# Side-chain substitutions in a nanobody against an SgcJ/EcaC family oxidoreductase

The target, a *Desulfonatronovibrio* SgcJ/EcaC family oxidoreductase or possibly one domain of it: MEEKTKVSDRLKEWCQALKSADPENILACYDVHASLLPTLSSRIRRTRPELREYFEFLVQLEPGCTVQDEHVRIYGDIAINSGSYTFHVSKGGDRAAVPARFTFVYRNTGDNWLIVEHHSSLFPDD

The starting nanobody: QVQLVESGGGLVQAGGSLRLSCAASGSEFRIIQRGWYRQAPGKQRELVAAIYSGGIKTYADSVKGRFTLSRDNAKNTVYLQMNSLKPEDTAVYYCNVFNGAFYWGQGTQVTVSS

A model of the two together, with the target as the first chain:
């Protein structure tokens, strides 16, 4: 399997993990030392408990994710995927969409690409 | 906390027009989504129109071509221009925002007489 396809699959799996509503499934995509700059919180998350806290909040919004654009580049054991996605959230029948842009940085640990850095920001207004 | 104030509702004959407005206050936080929902007596609340970050707009099929959503970011206000109104548009119209949490206005009545 081509390495770019493997990295792209990690984003698909991450979106599926969001739908599982289980923070541990989402955390499994991240390296233990990963950093997260999340869309829905001003606080940068730099430890596993901090990432868990964010995803415990996020899963309460019943999140889903659709990817509109992605661009994978591989530099040895580091890969970068950047593009745009939309989160779909709901709570108590209320619904919202969150168009956003992302950068994921992955590190290859031999057999798997784990997220080491994730920046997600609102899609800017024109 | 975000406070929402709707205005512009009222009674109008079929074929007429109304313009609803929703001003948000107390918001130093980015608003990710603004929208209008409506609820007719005995019916579930339904989305009428929404605008998202990036300027993307959606409309319910029942109002496409008749209703236009716009915004004035300087006034932190969103507008719903409702043209060619029909009796079935009669409902309480609610302003809604999402910024990580959902906020609702108290609603404004729109009544379209035949």
């Amino acid at each position: 399997m081509e390495e770019k396809t493997k990295v792209s699959d990690r984003l698909k799996e991450w979106c599926q993990a969001l739908k599982s509503a289980d923070p541990e499934n989402i955390l499994a995509c991240y390296d233990v030392h990963a950093s997260l700059l999340p869309t829905l919180s001003s606080r940068i998350r730099r430890t596993r408990p901090e990432l868990r806290e964010y995803f415990e909040f996020l899963v309460q919004l019943e999140p889903g994710c659709t990817v509109q654009d992605e661009h994978v580049r591989i530099y040895g054991d580091i890969a970068i995927n950047s593009g745009s996605y939309t989160f779909h959230v709901s709570k108590g029948g209320d619904r919202a969409a969150v168009p956003a842009r992302f950068t994921f940085v992955y590190r290859n640990t031999g057999d798997n690409w784990l997220i080491v850095e994730h920046h997600s920001s609102l899609f800017p207004d024109d | 906390q975000v406070q929402l104030v709707e205005s512009g509702g009222g009674l109008v004959q079929a074929g007429g027009s109304l313009r609803l407005s929703c001003a948000a206050s107390g918001s130093e936080f980015r608003i990710i989504q603004r929208g209008w929902y409506r609820q007719a007596p005995g019916k579930q609340r339904e989305l009428v129109a929404a605008i998202y970050s990036g300027g993307i707009k959606t409309y319910a099929d029942s109002v496409k071509g008749r209703f236009t959503l716009s915004r004035d970011n300087a006034k932190n206000t969103v507008y719903l221009q409702m043209n060619s109104l029909k009796p079935e548009d009669t409902a309480v119209y609610y302003c809604n925002v999402f910024n990580g949490a959902f906020y609702w206005g108290q609603g404004t009545q729109v009544t379209v007489s035949s």

The target site comprises strand residues Val89 to Lys91, Asp94 to Pro99 and Leu122, helical Phe57 and Leu61, and loop residues Thr39, Leu40 and Phe123 to Asp125. The nanobody meets it with all three complementarity-determining regions (CDRs) and with framework residues, including Arg71, which forms a salt bridge with target Asp125, and Trp104, which engages target Asp94.

All structures and outcomes here are computed predictions, and real binding may differ. Numbering is sequential along each chain rather than by an antibody scheme. Substitutions are always in the nanobody, and each step modifies the current lead, initially the starting design.

## 1. Positions 32, 52 and 102

The predicted effect of p.Ile32Glu/p.Tyr52Trp/p.Phe102Arg is strongly negative. No reliable binding mode emerges, so new contacts cannot be read. In the lead, Ile32 rests against target Val98 and Leu122, Tyr52 against target Ala97 and Pro99, and Phe102 against target Lys91 and Asp94 to Ala96. Charges may suit these packing roles poorly, though no substitution is isolated.

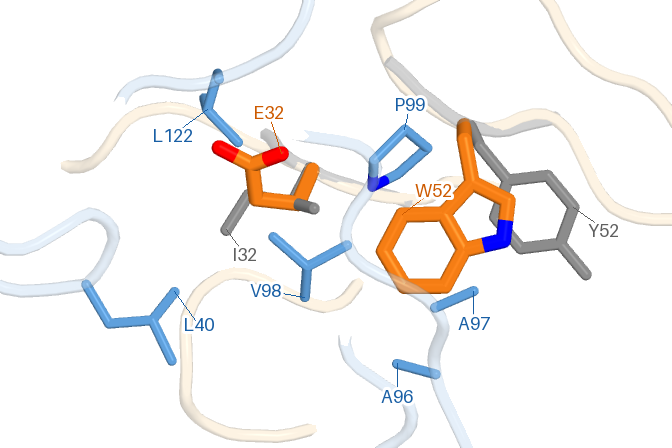
p.Ile32Glu/p.Tyr52Trp overlaid on the lead's pose, with old side chains gray, new ones orange and target residues, including Val98, Pro99 and Leu122, blue. In every panel, a dashed line is a polar contact in that particular model; the description keeps to bonds found in a majority of the models.

## 2. Positions 52, 53, 100 and 102

The variant p.Tyr52Phe/p.Ser53Tyr/p.Gly100Phe/p.Phe102Ile is far inferior by the score, and its placement is uncertain. Ser53 in CDR2 ordinarily hydrogen-bonds to the backbone of target Pro99, while Gly100 in CDR3 only grazes target Phe57 and Leu61. Rings at these small positions could crowd the interface.

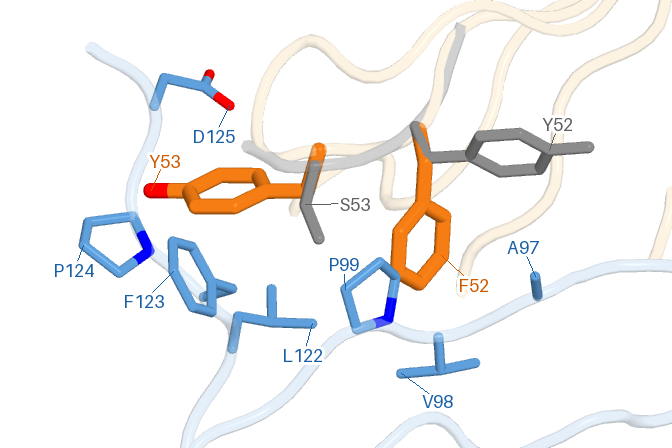
p.Tyr52Phe/p.Ser53Tyr overlaid on the lead's pose, near target Ala97, Pro99 and Phe123.

## 3. Position 98

For p.Phe98Leu, the predicted effect is strongly negative, with no dependable pose. The CDR3 phenylalanine lies against a nonpolar patch formed by target Leu61, Val89, Ala96 and Val98. Leucine is also hydrophobic, so the size or flatness of the ring probably matters.

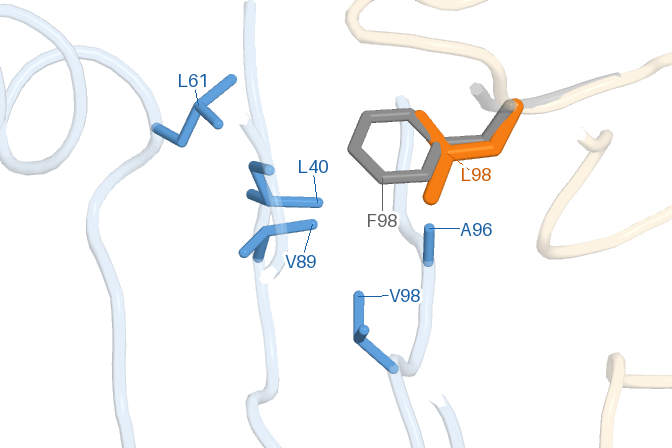
p.Phe98Leu overlaid on the lead's pose, with target Leu61, Val89, Ala96 and Val98.

## 4. Positions 54, 55, 98 and 100

Combining p.Gly54Asp/p.Gly55Lys/p.Phe98Ile/p.Gly100Thr gives a design far inferior by the score, with an unresolved orientation. The ring at 98 is again removed. In addition, the Gly54 backbone normally hydrogen-bonds to target Asp125, which might repel an incoming aspartate.

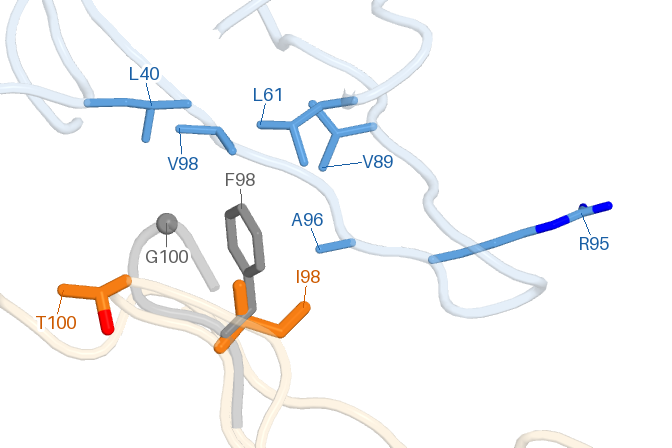
p.Phe98Ile/p.Gly100Thr overlaid on the lead's pose, near target Leu61, Val89 and Val98.

## 5. Positions 53, 98, 100 and 102

With p.Ser53Lys/p.Phe98Leu/p.Gly100Ser/p.Phe102Thr, the predicted effect is strongly negative, and no trustworthy complex results. Both CDR3 rings that lie on the target strand are gone. Since p.Phe98Leu is damaging alone, little can be inferred about its companions.

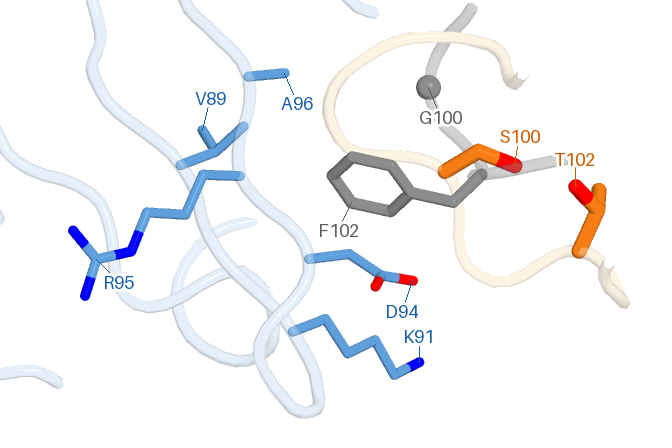
p.Gly100Ser/p.Phe102Thr overlaid on the lead's pose, near target Lys91, Asp94 and Arg95.

## 6. Positions 30, 53, 54 and 102

The set p.Arg30Tyr/p.Ser53Val/p.Gly54His/p.Phe102Tyr proves far inferior by the score and cannot be placed reliably. It replaces Arg30, which leans on target Leu122, and removes the Ser53 hydroxyl that bonds to the target backbone. Amid these changes, the conservative tyrosine at 102 cannot be judged.

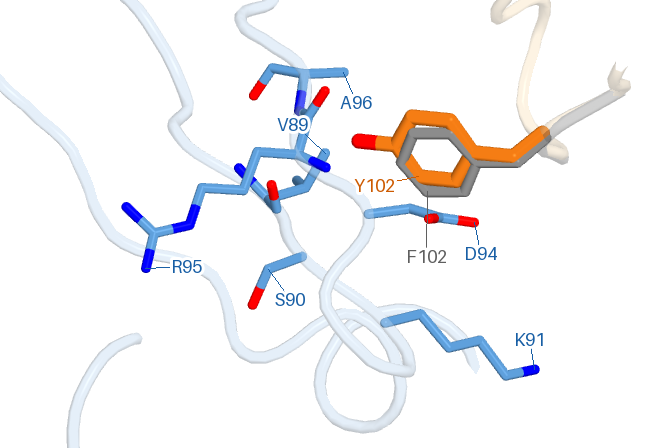
p.Phe102Tyr overlaid on the lead's pose, beside target Lys91 and Asp94 to Ala96.

## 7. Position 53

The predicted effect of p.Ser53Asn is neutral, and the starting design remains the lead. Asparagine exchanges the hydrogen bond to the backbone of target Pro99 for one to that of target Phe123. A compact polar side chain apparently serves with either partner.

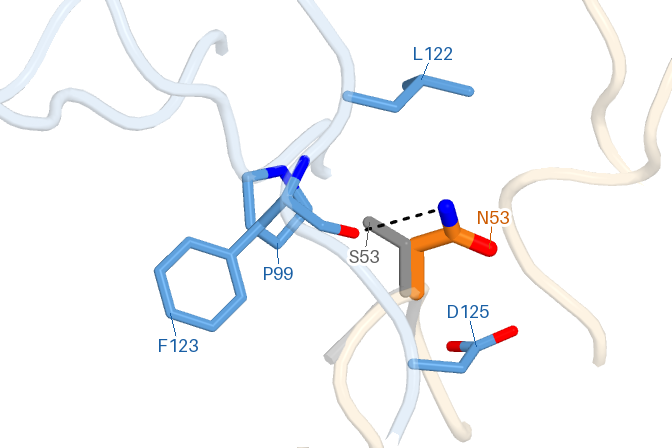
p.Ser53Asn with target Pro99 and Phe123.

## 8. Positions 29, 32 and 101

By the score, p.Phe29Gly/p.Ile32Tyr/p.Ala101Asn is level with the lead, and it is not adopted. In CDR1, Tyr32 keeps the contacts with target Val98 and Leu122, reaches target Leu40 and hydrogen-bonds to the backbone of target Thr39. Asn101 brushes target Lys91, Ile56 gains target Pro99, and position 29 stays uninvolved. Gln33, however, loses its bond to the backbone of target Arg95, perhaps offsetting the gains.

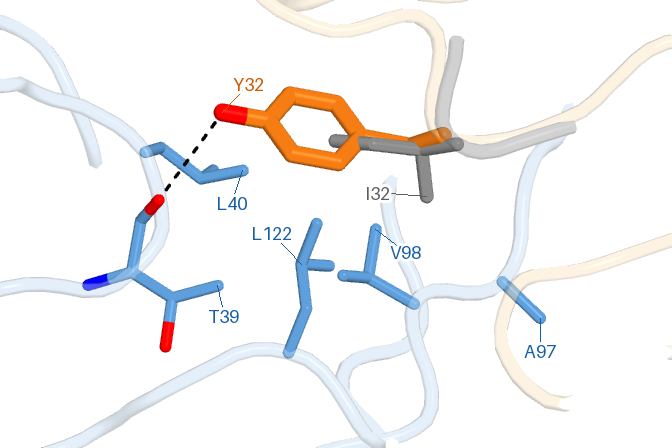
p.Ile32Tyr with target Thr39, Leu40, Val98 and Leu122.

## 9. Positions 30, 33, 52 and 100

The predicted effect of p.Arg30Ile/p.Gln33Glu/p.Tyr52Ala/p.Gly100Leu is negative, and the pose is doubtful. Gln33 in the lead bonds to the backbone of target Arg95 and Ala97, and glutamate cannot donate hydrogen bonds as the amide does. Alanine at 52 also removes the ring covering target Pro99. Either loss could contribute.

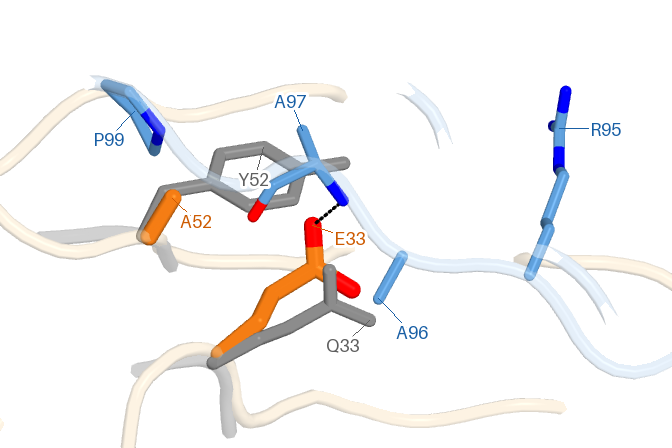
p.Gln33Glu/p.Tyr52Ala with target Arg95, Ala97 and Pro99.

## 10. Positions 52, 55 and 102

The design carrying p.Tyr52Trp/p.Gly55Gln/p.Phe102Val is inferior by the score, with no settled binding mode. Valine may be too short to span target Lys91 and Asp94 to Ala96, or tryptophan may fit poorly over target Pro99. Their effects are inseparable from that of Gln55.

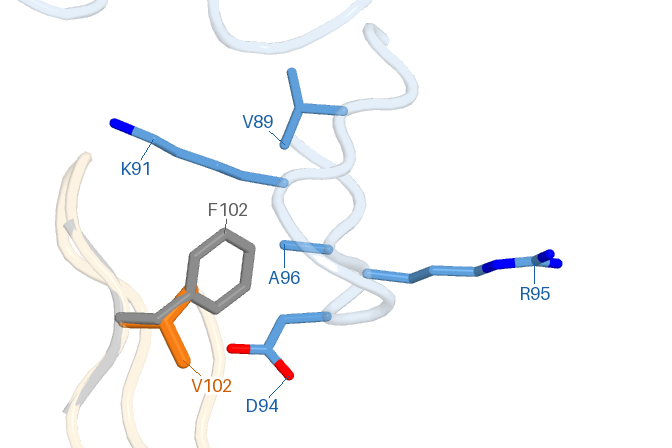
p.Phe102Val overlaid on the lead's pose, beside target Lys91, Arg95 and Ala96.

## 11. Positions 32, 55, 100 and 101

For p.Ile32Tyr/p.Gly55Ser/p.Gly100Leu/p.Ala101Asn, the predicted effect is positive, and this becomes the current lead. Tyr32 adds target Leu40 to its packing, and Leu100 settles against target Leu40 and Phe57, a nonpolar surface that glycine leaves largely bare. Ser55 bonds to target Asp125 through both backbone and hydroxyl, Asn101 bonds to target Lys91, and Ile56 meets target Pro99. Gln33 loses its bond to target Arg95, and Phe98 its contact with target Val98. Comparison with step 8 points tentatively to Ser55 and Leu100, although position 29 also differs.

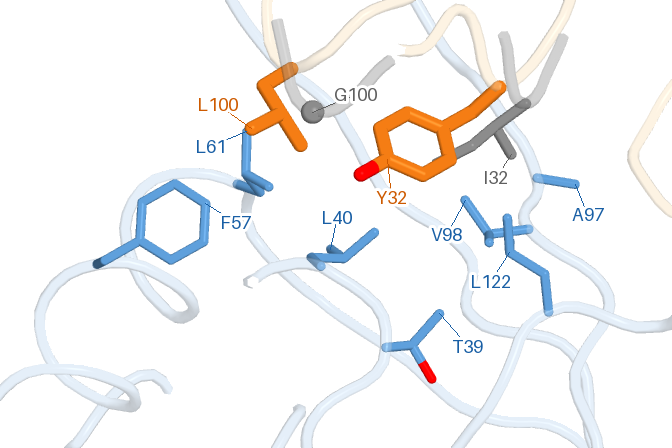
p.Ile32Tyr/p.Gly100Leu with target Leu40, Phe57, Val98 and Leu122.

## 12. Positions 28, 30 and 34

The CDR1 variant p.Glu28Asp/p.Arg30Ile/p.Arg34Met is superior by the score and takes over as lead. Positions 28 and 34 have no persistent target contact before or after, and Ile30 touches target Leu122 more lightly than arginine does. Elsewhere, framework Asn73 gains a hydrogen bond to target Asp125, and Phe98 packs against target Leu61. The benefit may therefore be indirect.

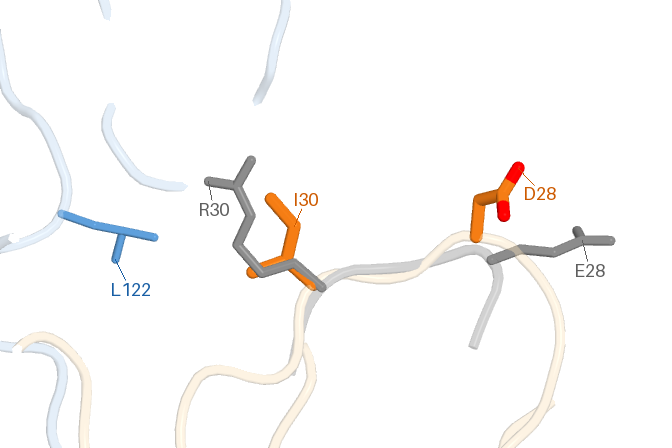
p.Glu28Asp/p.Arg30Ile with target Leu122.

## 13. Position 100

Introducing p.Leu100Phe has a strongly negative predicted effect. Phenylalanine meets the same target Leu40 and Phe57, and Phe98 even regains target Val98, so the contacts do not explain the decline. The rigid ring may fit less comfortably than leucine.

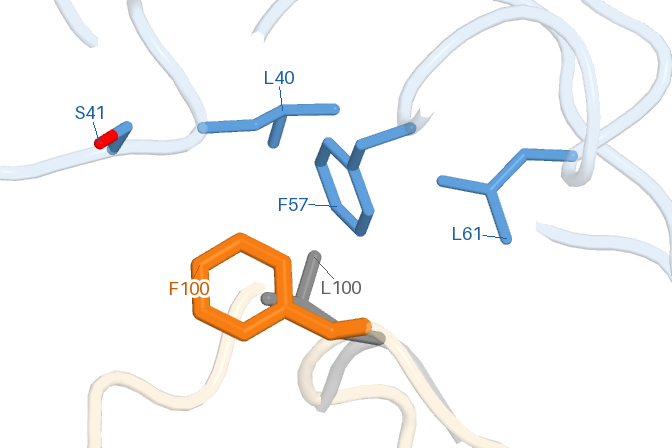
p.Leu100Phe with target Leu40, Ser41, Phe57 and Leu61.

## 14. Position 55

The reversion p.Ser55Gly is inferior by the score. The backbone bond to target Asp125 survives, but the side-chain bond disappears, as does Phe98 packing on target Leu61. This single change supports a real contribution from serine in the model, probably through its hydroxyl pairing with the carboxylate.

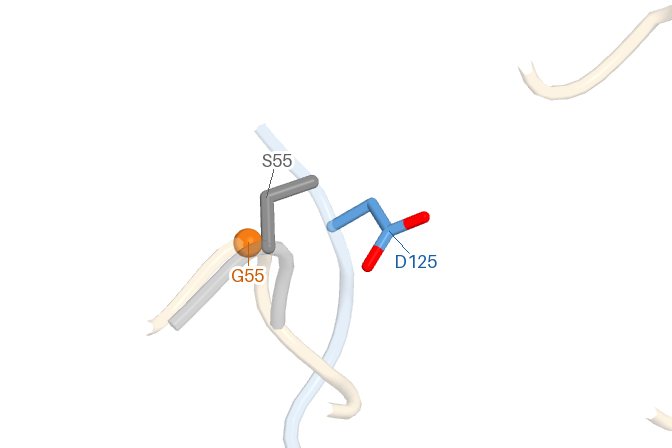
p.Ser55Gly with target Asp125.

## 15. Positions 28, 30, 34 and 100

Together, p.Asp28Glu/p.Ile30Arg/p.Met34Arg/p.Leu100Phe have a strongly negative predicted effect. Arg30 returns to target Leu122 and Phe100 still meets target Leu40 and Phe57, but the links from Asn73 to target Asp125 and from Phe98 to target Leu61 vanish. The variant undoes step 12 while repeating the substitution penalized in step 13.

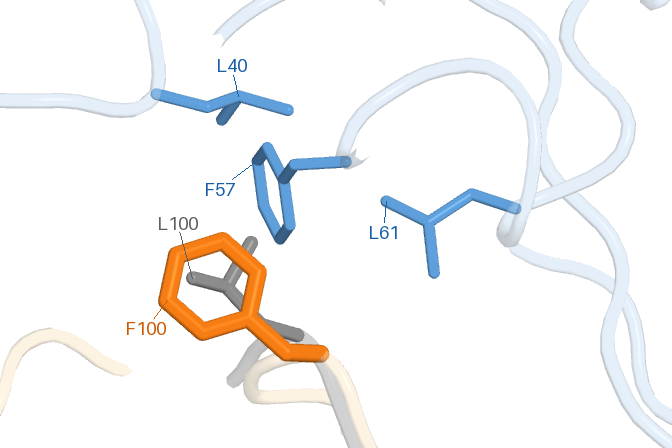
p.Leu100Phe with target Leu40, Phe57 and Leu61.

## 16. Position 52

With p.Tyr52Arg, the design is far inferior by the score. Arginine only skims target Pro99, and the nanobody shifts. Gln33 loses target Ala96 and Ala97, and Ser53 its bond to target Pro99. New contacts, from Phe29 to target Ser41 and Phe57 and from the Ile30 backbone to that of target Leu40, do not compensate. Tyrosine seems to hold the nanobody in register along the strand.

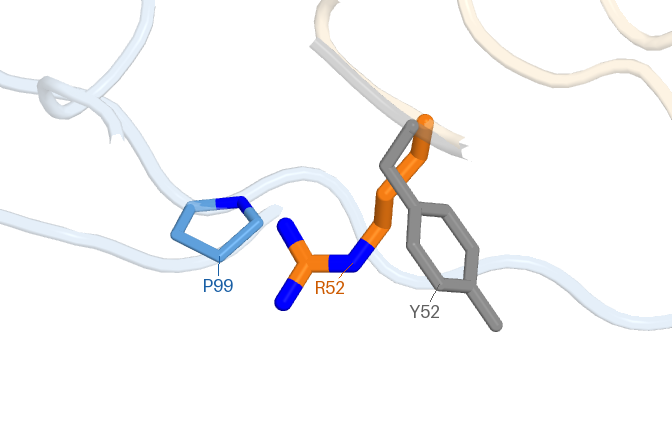
p.Tyr52Arg with target Pro99, the earlier nanobody overlaid on the new pose.

## 17. Position 101

The substitution p.Asn101Gln is about equivalent by the score, so the lead keeps asparagine. The longer amide loses the hydrogen bond to target Lys91 and finds no lasting replacement, suggesting that this bond contributes little.

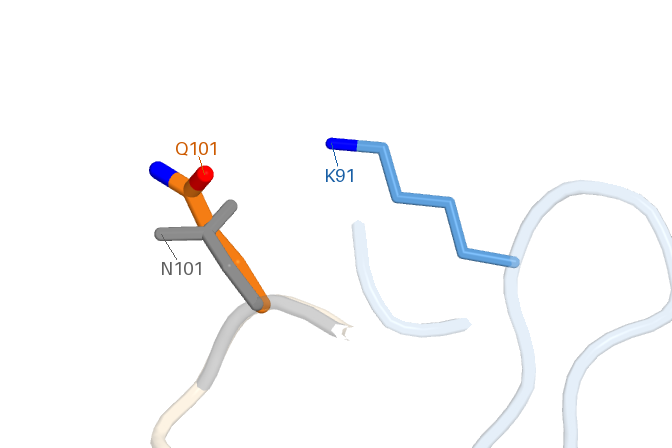
p.Asn101Gln with target Lys91.

## 18. Position 29

The predicted effect of p.Phe29Gly is positive, and the variant becomes the current lead. Neither residue holds a stable target contact, but neighboring Ile30 now packs against target Leu122. Glycine may let CDR1 settle closer. The benefit could depend on context, since the same substitution belongs to the neutral combination in step 8.

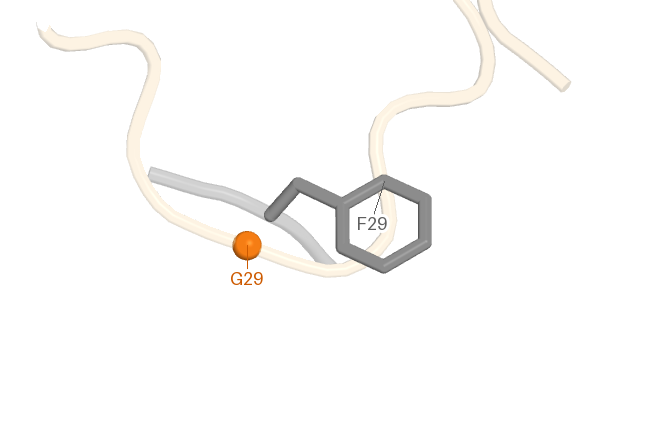
p.Phe29Gly, with no target residue near enough to draw.

## 19. Positions 54, 100 and 102

The combination p.Gly54Ser/p.Leu100Ser/p.Phe102Leu is far inferior by the score, and its pose is unreliable. The lead's Gly54 backbone bonds to target Asp125 and the backbone of target Phe123, an arrangement that may need glycine's flexibility. Nonpolar bulk against target Leu40 and Phe57 and the ring at 102 are removed too, leaving the cause open.

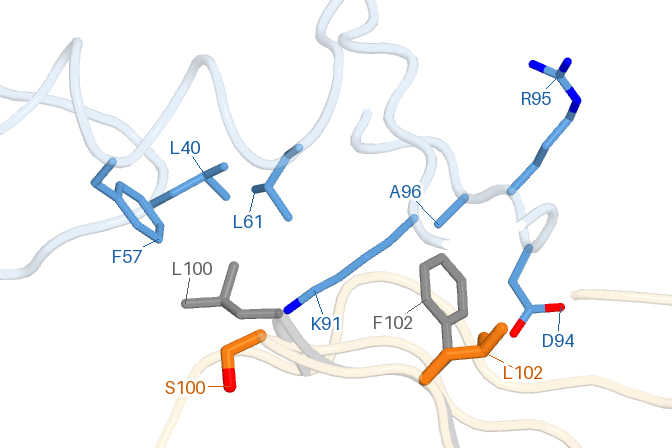
p.Leu100Ser/p.Phe102Leu overlaid on the lead's pose, near target Leu40, Phe57, Lys91 and Arg95.

## What the predictions favor

The best design is the lead from step 18, which combines the substitutions of steps 11, 12 and 18. It is far superior to the start by the score, and its interface is predicted with confidence.

Its sequence: QVQLVESGGGLVQAGGSLRLSCAASGSDGIIYQMGWYRQAPGKQRELVAAIYSGSIKTYADSVKGRFTLSRDNAKNTVYLQMNSLKPEDTAVYYCNVFNLNFYWGQGTQVTVSS

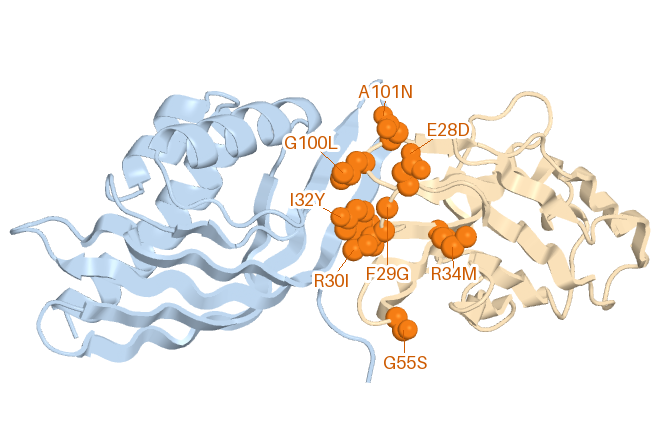
The final complex, with the target pale blue, the nanobody pale orange and side chains that differ from the start as orange spheres.

The predictions favor aromatic cover along the target strand: Phe98 against target Val89 and Ala96, and Tyr52 against target Ala97 and Pro99. Phe102, over target Lys91 and Asp94 to Ala96, also appears worth keeping, although it is never replaced alone. Tyr32, Leu100 and Ile30 supply nonpolar surface for target Leu40, Phe57, Val98 and Leu122, and a small, flexible residue at 29 seems to help in this setting.

Polar groups are favored where they have defined partners. Gln33 and a compact residue at 53, serine or asparagine, bond to the target backbone. Target Asp125 is held by the Gly54 backbone, Ser55, Arg71 and Asn73, and target Asp94 by Trp104. The bond from position 101 to target Lys91 appears dispensable.

The clearest things to avoid are leucine at 98, arginine at 52, phenylalanine at 100 and loss of the hydroxyl at 55. On weaker evidence from combined substitutions, the predictions also disfavor any side chain at 54, bulky or nonpolar residues at 53, and acidic residues at 32 or 33.